Substitutions in a nanobody designed against an HTH luxR-type domain-containing protein

The target is an HTH luxR-type domain-containing protein from Anaerolineae.

Target sequence: MSNSKTDTKIQMKLHLTPRQRQCLHLTARGLTAKATALHLGISERMVRMHLEGARLRLTAGSTAQAIYLATKMGII

Starting nanobody, numbered sequentially along the chain: QVQLVESGGGLVQAGGSLRLSCAASGSISNVLVMGWYRQAPGKQRELVAAIVNGTDLMYADSVKGRFTISRDNAKNTVYLQMNSLKPGDTAVYYCNLYLRRGGEIFAYWGQGTQVTVSS

Structure prediction before any mutation:
């Protein structure tokens, strides 16, 4: 029955896309979204989208929190 | 292979305190993060507190100064002491663990324990 709610999403592999990783890494080094966009040759809107995706995959409440977790876990 | 069991939730009046416990069992090695998340109805799950790499403490701004994360010397048990509780702290609280297995990182979640703060 609905005990699958008890065990369903109990574990999952944590994965960031290459672009999510790149955007998060450059932001961690202090680049703004605009500077990151120039560095990667993509739009600022795309950078913000990748940062949001990375934040959600890390279950982080802010970009700063996402950077900290990703750095400490060795993802970036 | 990893199980996380939360306990200590319940109903408490605003200003009160609760202590949550999370016992981790199973194949526990290479632990990167142990922590607590919470989710209120209609909201996304958010980090409350974590112990990172066994030593670094991390708190959401909304709970700093009121909540304290700690762990048992003996091993894989983590606690959340919640003081000065507010109605806005009402949520299901989930224990969480990140560990490295091989070249991958896996997240594990408990079933959650309800905390309800009445005004």
């Amino acid at each position: 029955m609905s005990n699958s709610k008890t065990d369903t999403k109990i574990q999952m592999k944590l994965h960031l896309t290459p672009r999510q990783r790149q955007c998060l890494h450059l932001t961690a080094r202090g680049l703004t979204a605009k500077a990151t966009a120039l560095h990667l040759g993509i739009s600022e809107r795309m950078v913000r989208m990748h940062l949001e995706g990375a934040r959600l995959r890390l279950t982080a409440g802010s970009t700063a929190q996402a950077i900290y977790l990703a750095t400490k876990m060795g993802i970036i | 292979q990893v199980q996380l069991v939360e306990s200590g939730g319940g109903l408490v009046q605003a200003g009160g305190s609760l202590r949550l416990s999370c016992a981790a069992s199973g194949s526990i090695s290479n632990v990167l993060v142990m922590g607590w998340y919470r989710q209120a109805p209609g909201k996304q799950r958010e980090l409350v507190a974590a112990i990172v790499n066994g030593t670094d403490l991390m708190y959401a701004d909304s709970v700093k100064g009121r909540f304290t994360i700690s762990r048992d010397n003996a091993k894989n048990t983590v606690y959340l002491q919640m003081n000065s509780l507010k109605p806005g702290d009402t949520a299901v609280y989930y224990c969480n663990l990140y560990l490295r297995r091989g070249g991958e990182i896996f997240a594990y979640w408990g079933q959650g324990t309800q905390v309800t703060v009445s005004s």

All structures and binding outcomes here are computed predictions, and none is an experimental measurement.

Round 1 applies N53V + R100P + E104S + F106Y to the starting design, the initial reference, and ranks far lower. No reliable complex is predicted. In the reference, CDR2 residue N53 and CDR3 residue R100 hydrogen-bond to the target backbone at K72 and M73, while E104 forms a salt bridge with target K13. The replacements cannot reproduce these side-chain interactions, which may explain the drop.

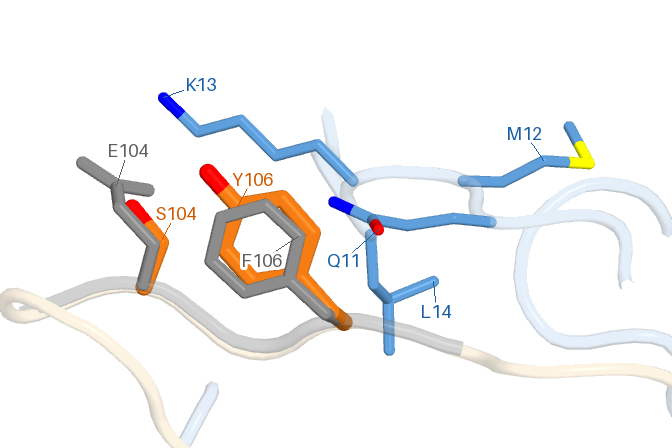
F106Y and E104S near target Q11, M12, K13 and L14, with old side chains gray, new ones orange and target residues blue. These views use one predicted model apiece and draw its polar contacts as dashes; only those that persist from model to model count as bonds in the text.

In round 2, V33S + N53E + M58R + Y108R also ranks far lower, with its binding mode unresolved. V33 in CDR1 normally rests against target M73, M58 in CDR2 against target Q65, Y68 and L69, and Y108 in CDR3 against target Q11. Polar and charged replacements plausibly suit these packing roles poorly.

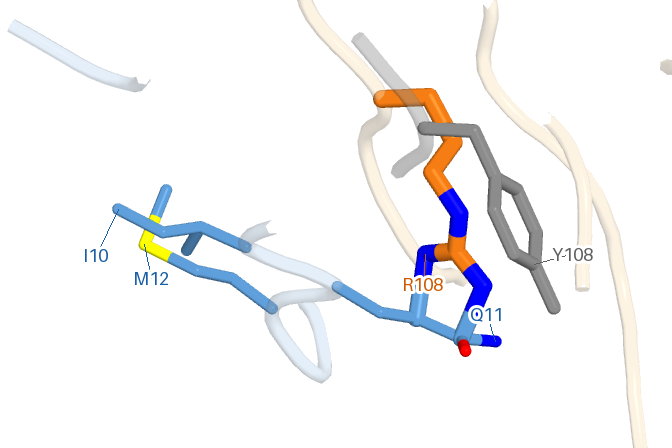
Y108R beside target I10, Q11 and M12.

Round 3, N53G + M58L + Y98T + F106Y, ranks level with the reference, which is retained. Glycine gives up the bond to target K72, leucine keeps only target Y68, and threonine in CDR3 keeps target M73 but loses L14. Y106 adds target Q11 to its K13 contact, and framework R45 reaches target T59. The lost contacts are either dispensable or offset by these gains.

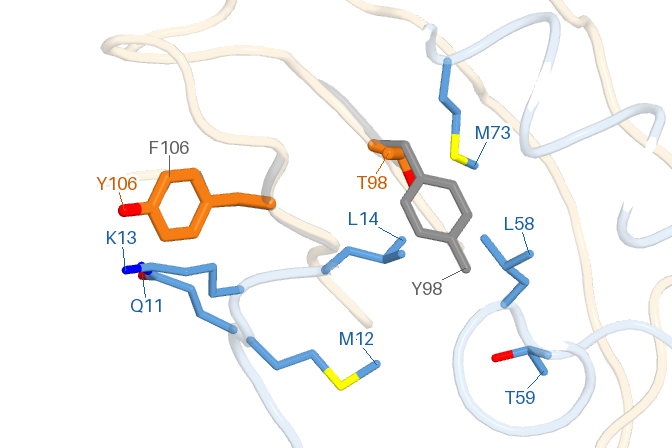
F106Y and Y98T with target Q11, K13, L14 and M73.

V33W + I105Y + F106Y + Y108W ranks far lower in round 4 and yields no dependable pose. In the reference, CDR3 residue I105 pairs its backbone with target L14 and packs among target L14, M73 and I75. Larger rings at 105 and 33 could crowd the surface around M73 from two directions.

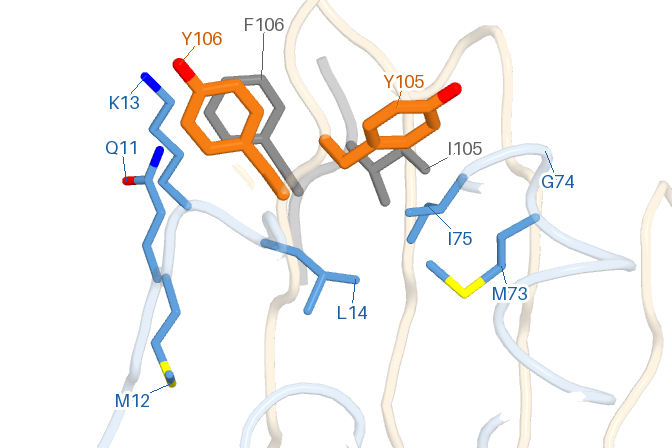
I105Y and F106Y near target K13, L14, M73 and I75.

Round 5 tests M34R + N53G + M58L + Y98T, and the ranking is essentially unchanged. CDR1 position 34 makes no lasting target contact as either residue. The other substitutions shed the same contacts as in round 3, and binder V33 leaves target M73. The original side chains at 53, 58 and 98 thus appear replaceable.

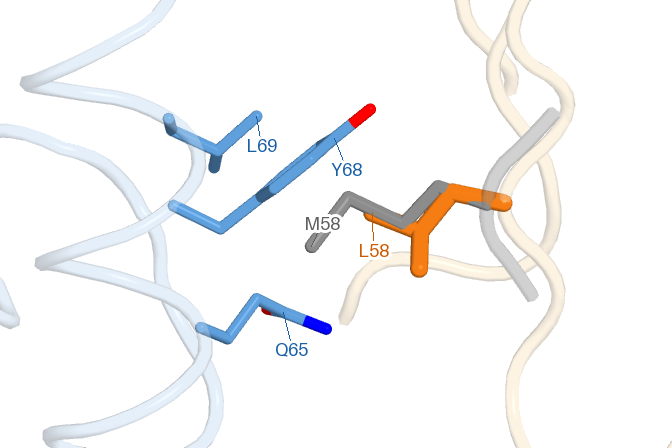
M58L beside target Q65, Y68 and L69.

With M58S + Y98V + R100W + E104Q, round 6 ranks far lower. The complex cannot be placed with confidence. Serine and valine offer less packing surface, and glutamine lacks the charge that pairs with target K13. As in round 1, binder R100 and E104 change together, so their contributions cannot be separated.

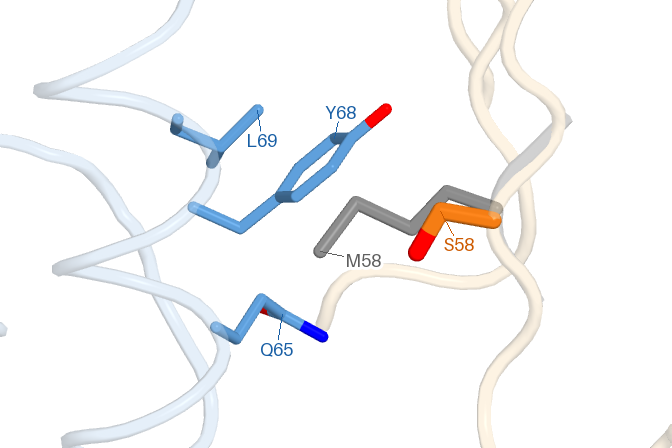
M58S, overlaid on the reference pose, with target Q65, Y68 and L69.

Round 7, Y98T + E104N + I105D + Y108K, ranks far lower, again without a trustworthy pose. Y98T is tolerated in rounds 3 and 5, so suspicion falls on the others. Aspartate at 105 would put a charge among hydrophobic target L14, M73 and I75, and asparagine at 104 cannot form a salt bridge.

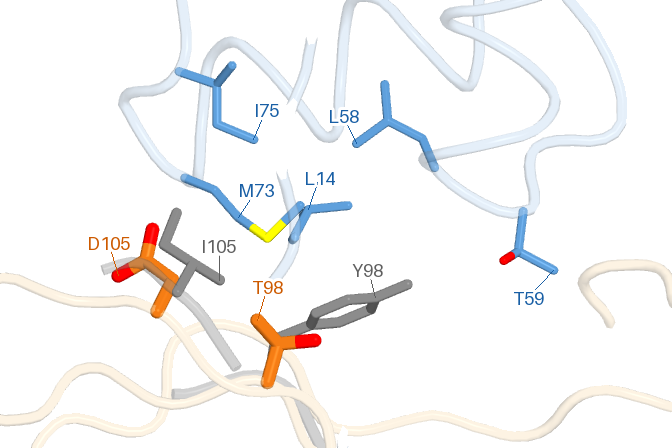
I105D and Y98T, overlaid on the reference pose, near target L14, M73 and I75.

F106Y alone, in round 8, ranks about the same and is not adopted. The ring keeps target K13 and adds Q11, while binder Y98 bonds to the backbone of target L58 and framework W109 meets target T59. Its neutrality suggests that it does not by itself cause the drops in rounds 1 and 4.

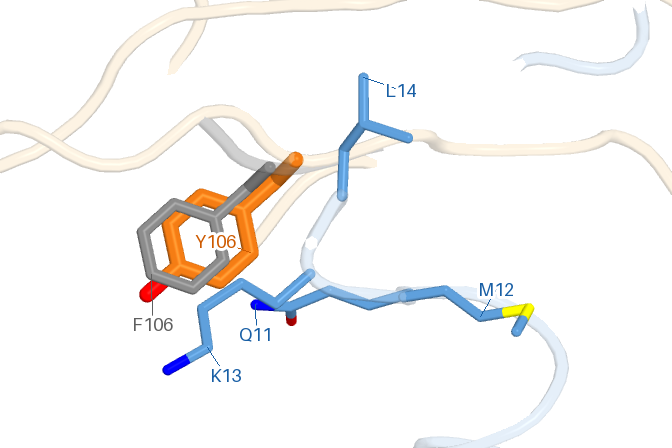
F106Y with target Q11, M12, K13 and L14.

In round 9, Y98R ranks higher and becomes the reference. Arginine preserves the packing on target L14 and M73 and hydrogen-bonds to the backbone of target L58, while binder W109 gains target T59. A long aliphatic stem ending in hydrogen-bond donors seems well suited to crossing a hydrophobic surface and reaching a backbone carbonyl. Tyrosine also bonds to L58 in round 8 without benefit, so the bond's presence is not the whole explanation.

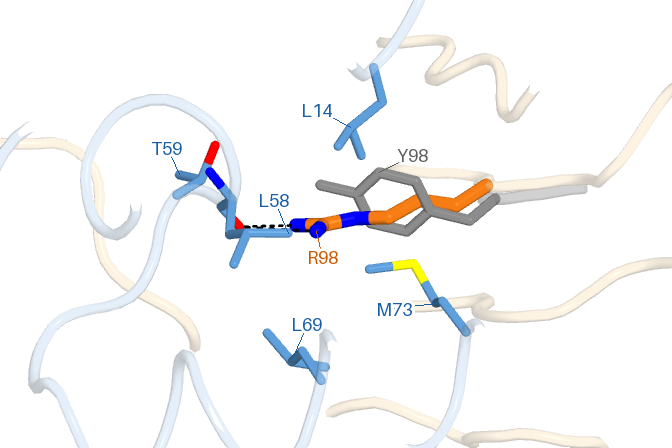
Y98R among target L14, L58, T59, L69 and M73.

Round 10 adds V52A + D56E + L57I + A107V, which ranks higher and is carried forward. In CDR2, valine's packing and aspartate's side-chain bond to target Y68 give way to hydrogen bonds from the backbone of binder A50, A52 and E56. A smaller residue at 52 may let the loop settle around this tyrosine. E56 keeps the salt bridge to target K72 and also packs against it, whereas I57 only grazes Y68.

In CDR3, V107 retains backbone pairing with target M12 and adds packing on L14. Framework Y37 gains a bond to the backbone of target T59, and binder V33 loosens from target M73. No single substitution can be credited.

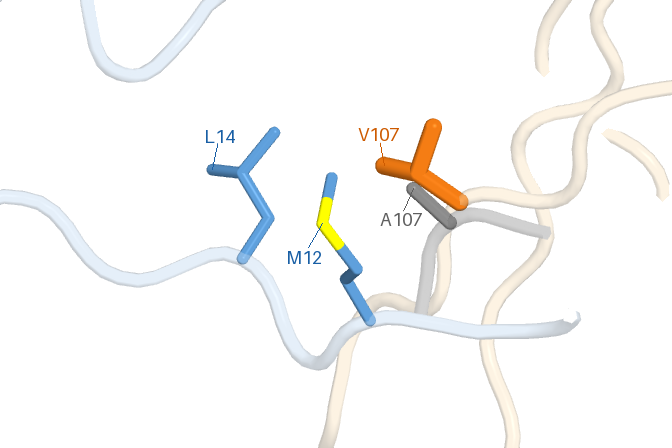
A107V beside target M12 and L14.

Round 11, V33F + I51V + R98P + R100E, ranks far lower. F33 packs more fully on target L69, K72 and M73, and position 51 remains marginal. However, proline loses the bond to target L58 and the contact with L69, while glutamate loses the bond to target M73. The bonds from binder Y37 and A52 also disappear. Added packing apparently fails to compensate.

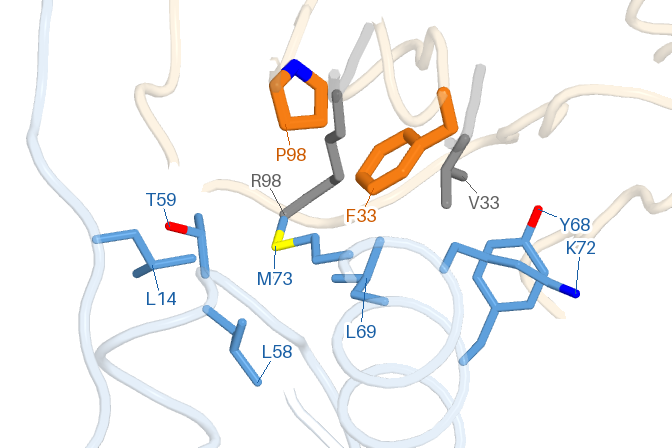
V33F and R98P near target L58, L69, K72 and M73.

A50F + I51Y + M58T + F106L ranks lower in round 12. F50 packs on target Y68 and L69, but all three CDR2 backbone bonds to Y68 vanish, suggesting that the ring displaces the loop. Side-chain bonds to Y68 from binder T58 and E56 appear instead. Y51 stays off the target, T58 loses target Q65, and L106 reaches only K13, whereas phenylalanine in this reference also covers Q11.

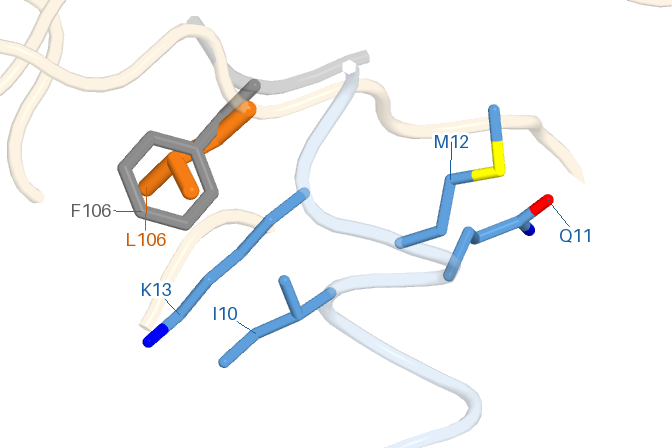
F106L with target I10, Q11, M12 and K13.

Round 13 tries A52V + E56D + R98W + F106Y and ranks lower. Restoring V52 and D56 restores their original contacts at the expense of the CDR2 backbone bonds to target Y68. Tryptophan packs broadly on target L14, L58, L69 and M73 but lacks arginine's bond to L58, and Y106 touches only target K13. Either set of lost bonds could contribute.

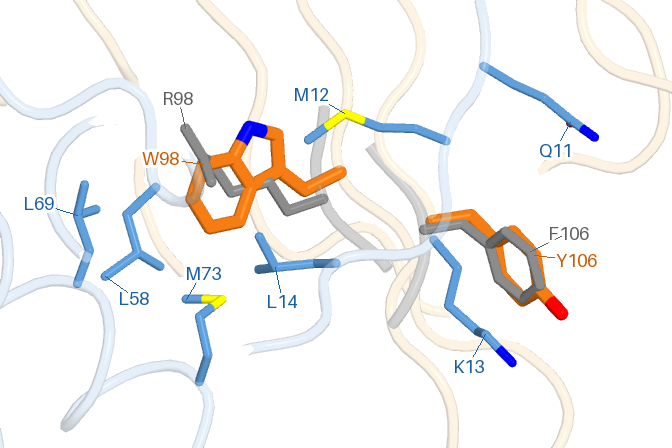
R98W and F106Y with target K13, L14, L58, L69 and M73.

In round 14, A50T + I57V + F106S + Y108R ranks far lower. S106 and R108 merely brush the target segment around Q11, where the aromatic residues pack and Y108 also hydrogen-bonds. Binder T50 and A52 lack the backbone bonds to target Y68, and position 57 stays peripheral. Both the CDR2 and CDR3 patches seem to loosen.

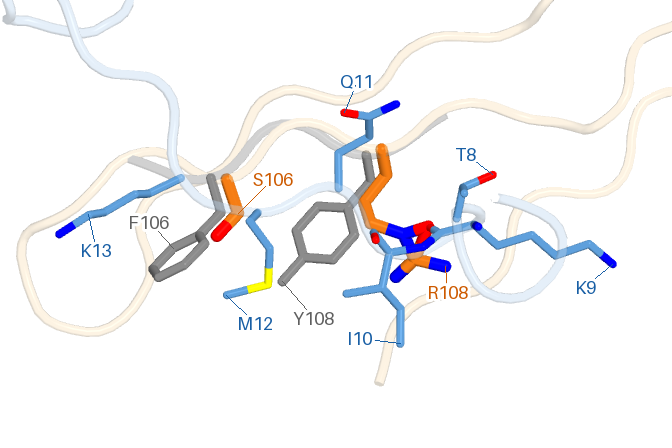
Y108R and F106S along target residues T8 to K13.

T55S + R101Q + F106Y + Y108T ranks higher in round 15 and replaces the reference. T108 keeps the hydrogen bond to target Q11 and shifts its packing to I10. As a β-branched residue, threonine may also favor the extended backbone that pairs with this target strand. Y106 covers target Q11 and K13 as phenylalanine does, and neither S55 in CDR2 nor Q101 in CDR3 holds a target contact. Y108T is a plausible contributor, but it is not tested alone.

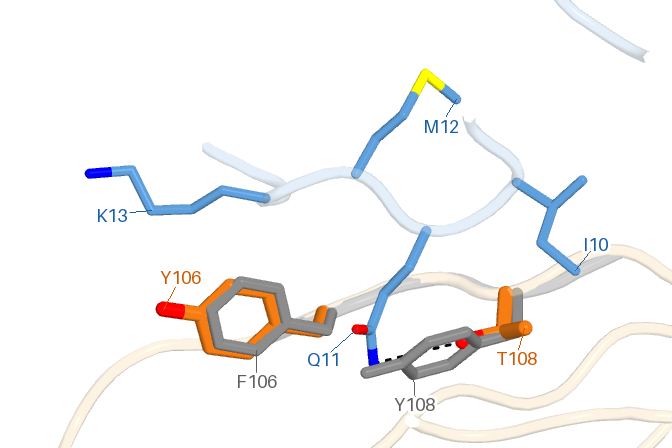
F106Y and Y108T beside target I10, Q11, M12 and K13.

Round 16, I51F + R98T + I105M + V107L, ranks far lower. T98 keeps target M73 but loses L69 and the L58 bond. M105 retains backbone pairing but no longer packs on target L14, L107 reproduces valine's contacts, and F51 is off the target. Binder Y37 and A50 also lose their hydrogen bonds, and new framework contacts from Q44 and R45 hint at a shifted pose.

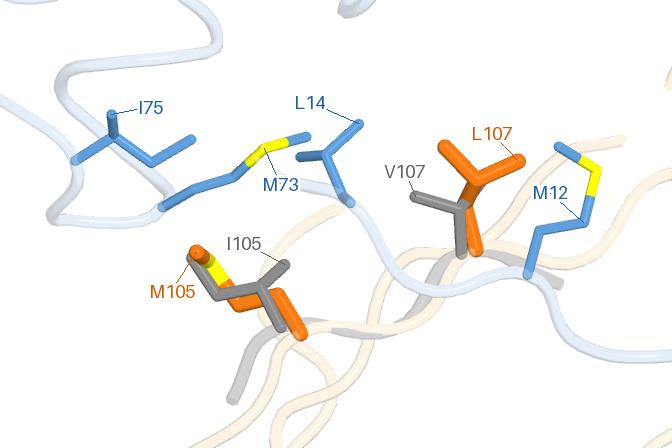
I105M and V107L near target M12, L14, M73 and I75.

For A50V + I105F + Y106E + V107R, round 17 ranks far lower and gives no convincing complex. The set enlarges closely packed binder positions 50 and 105, removes the ring lying on target Q11 and K13, and brings a charge toward target L14. Any of these could disrupt the interface.

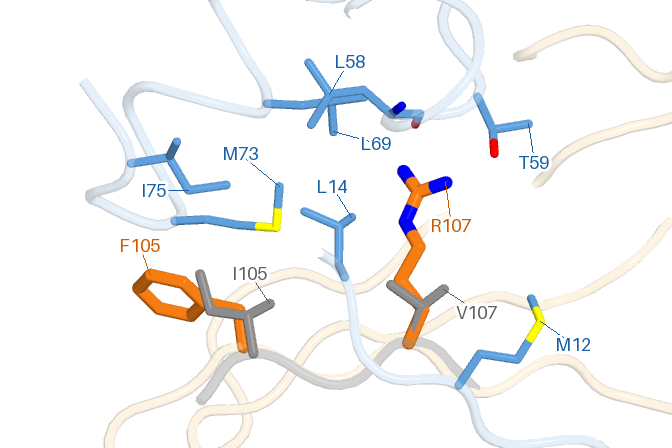
I105F and V107R, overlaid on the reference pose, near target M12, L14, M73 and I75.

Round 18, I57L + M58L + V107A + T108Y, ranks lower. Positions 57, 58 and 107 keep their target partners, including L14 for A107. Y108 still bonds to target Q11 but trades packing on I10 for Q11, and binder A50 loses its backbone bond to target Y68. These modest changes explain the result only in part.

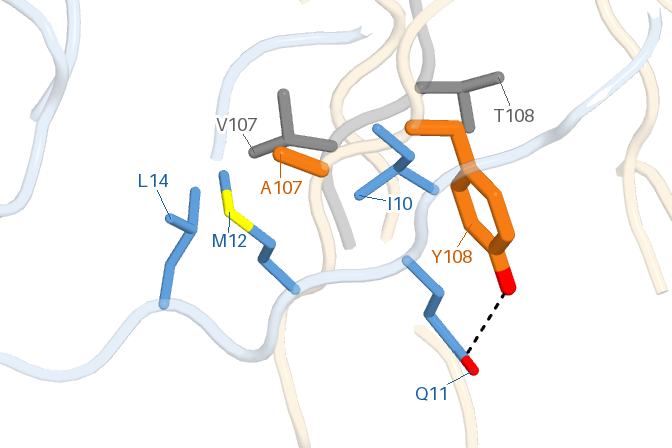
V107A and T108Y with target I10, Q11, M12 and L14.

The best design is that of round 15, which ranks far higher than the start and has a confidently predicted interface. It carries V52A + T55S + D56E + L57I + Y98R + R101Q + F106Y + A107V + Y108T.

Final sequence: QVQLVESGGGLVQAGGSLRLSCAASGSISNVLVMGWYRQAPGKQRELVAAIANGSEIMYADSVKGRFTISRDNAKNTVYLQMNSLKPGDTAVYYCNLRLRQGGEIYVTWGQGTQVTVSS

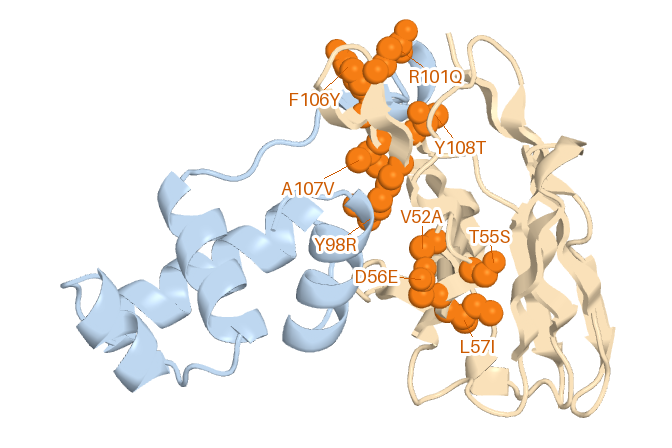
The final complex, with the target pale blue, the binder pale orange and side chains that differ from the start as orange spheres.

Against this target, the predictions favor backbone pairing of binder positions 105, 107 and 109 with target L14, M12 and I10. Along this stretch they favor isoleucine at 105, an aromatic ring at 106, a small hydrophobic residue at 107 and threonine at 108. Binder R98 and R100 supply long hydrogen-bond donors to the target backbone at L58 and M73, and framework Y37 bonds to target T59. In CDR2, alanines at 50 and 52 appear to leave room for backbone bonds to target Y68, while glutamate at 56 pairs with target K72.

The predictions disfavor larger residues at binder position 50, rings or charge at 105, small polar or acidic residues at 106, and loss of either arginine. Only the benefit of Y98R and the neutrality of F106Y are isolated, so the other preferences are inferred from combined substitutions.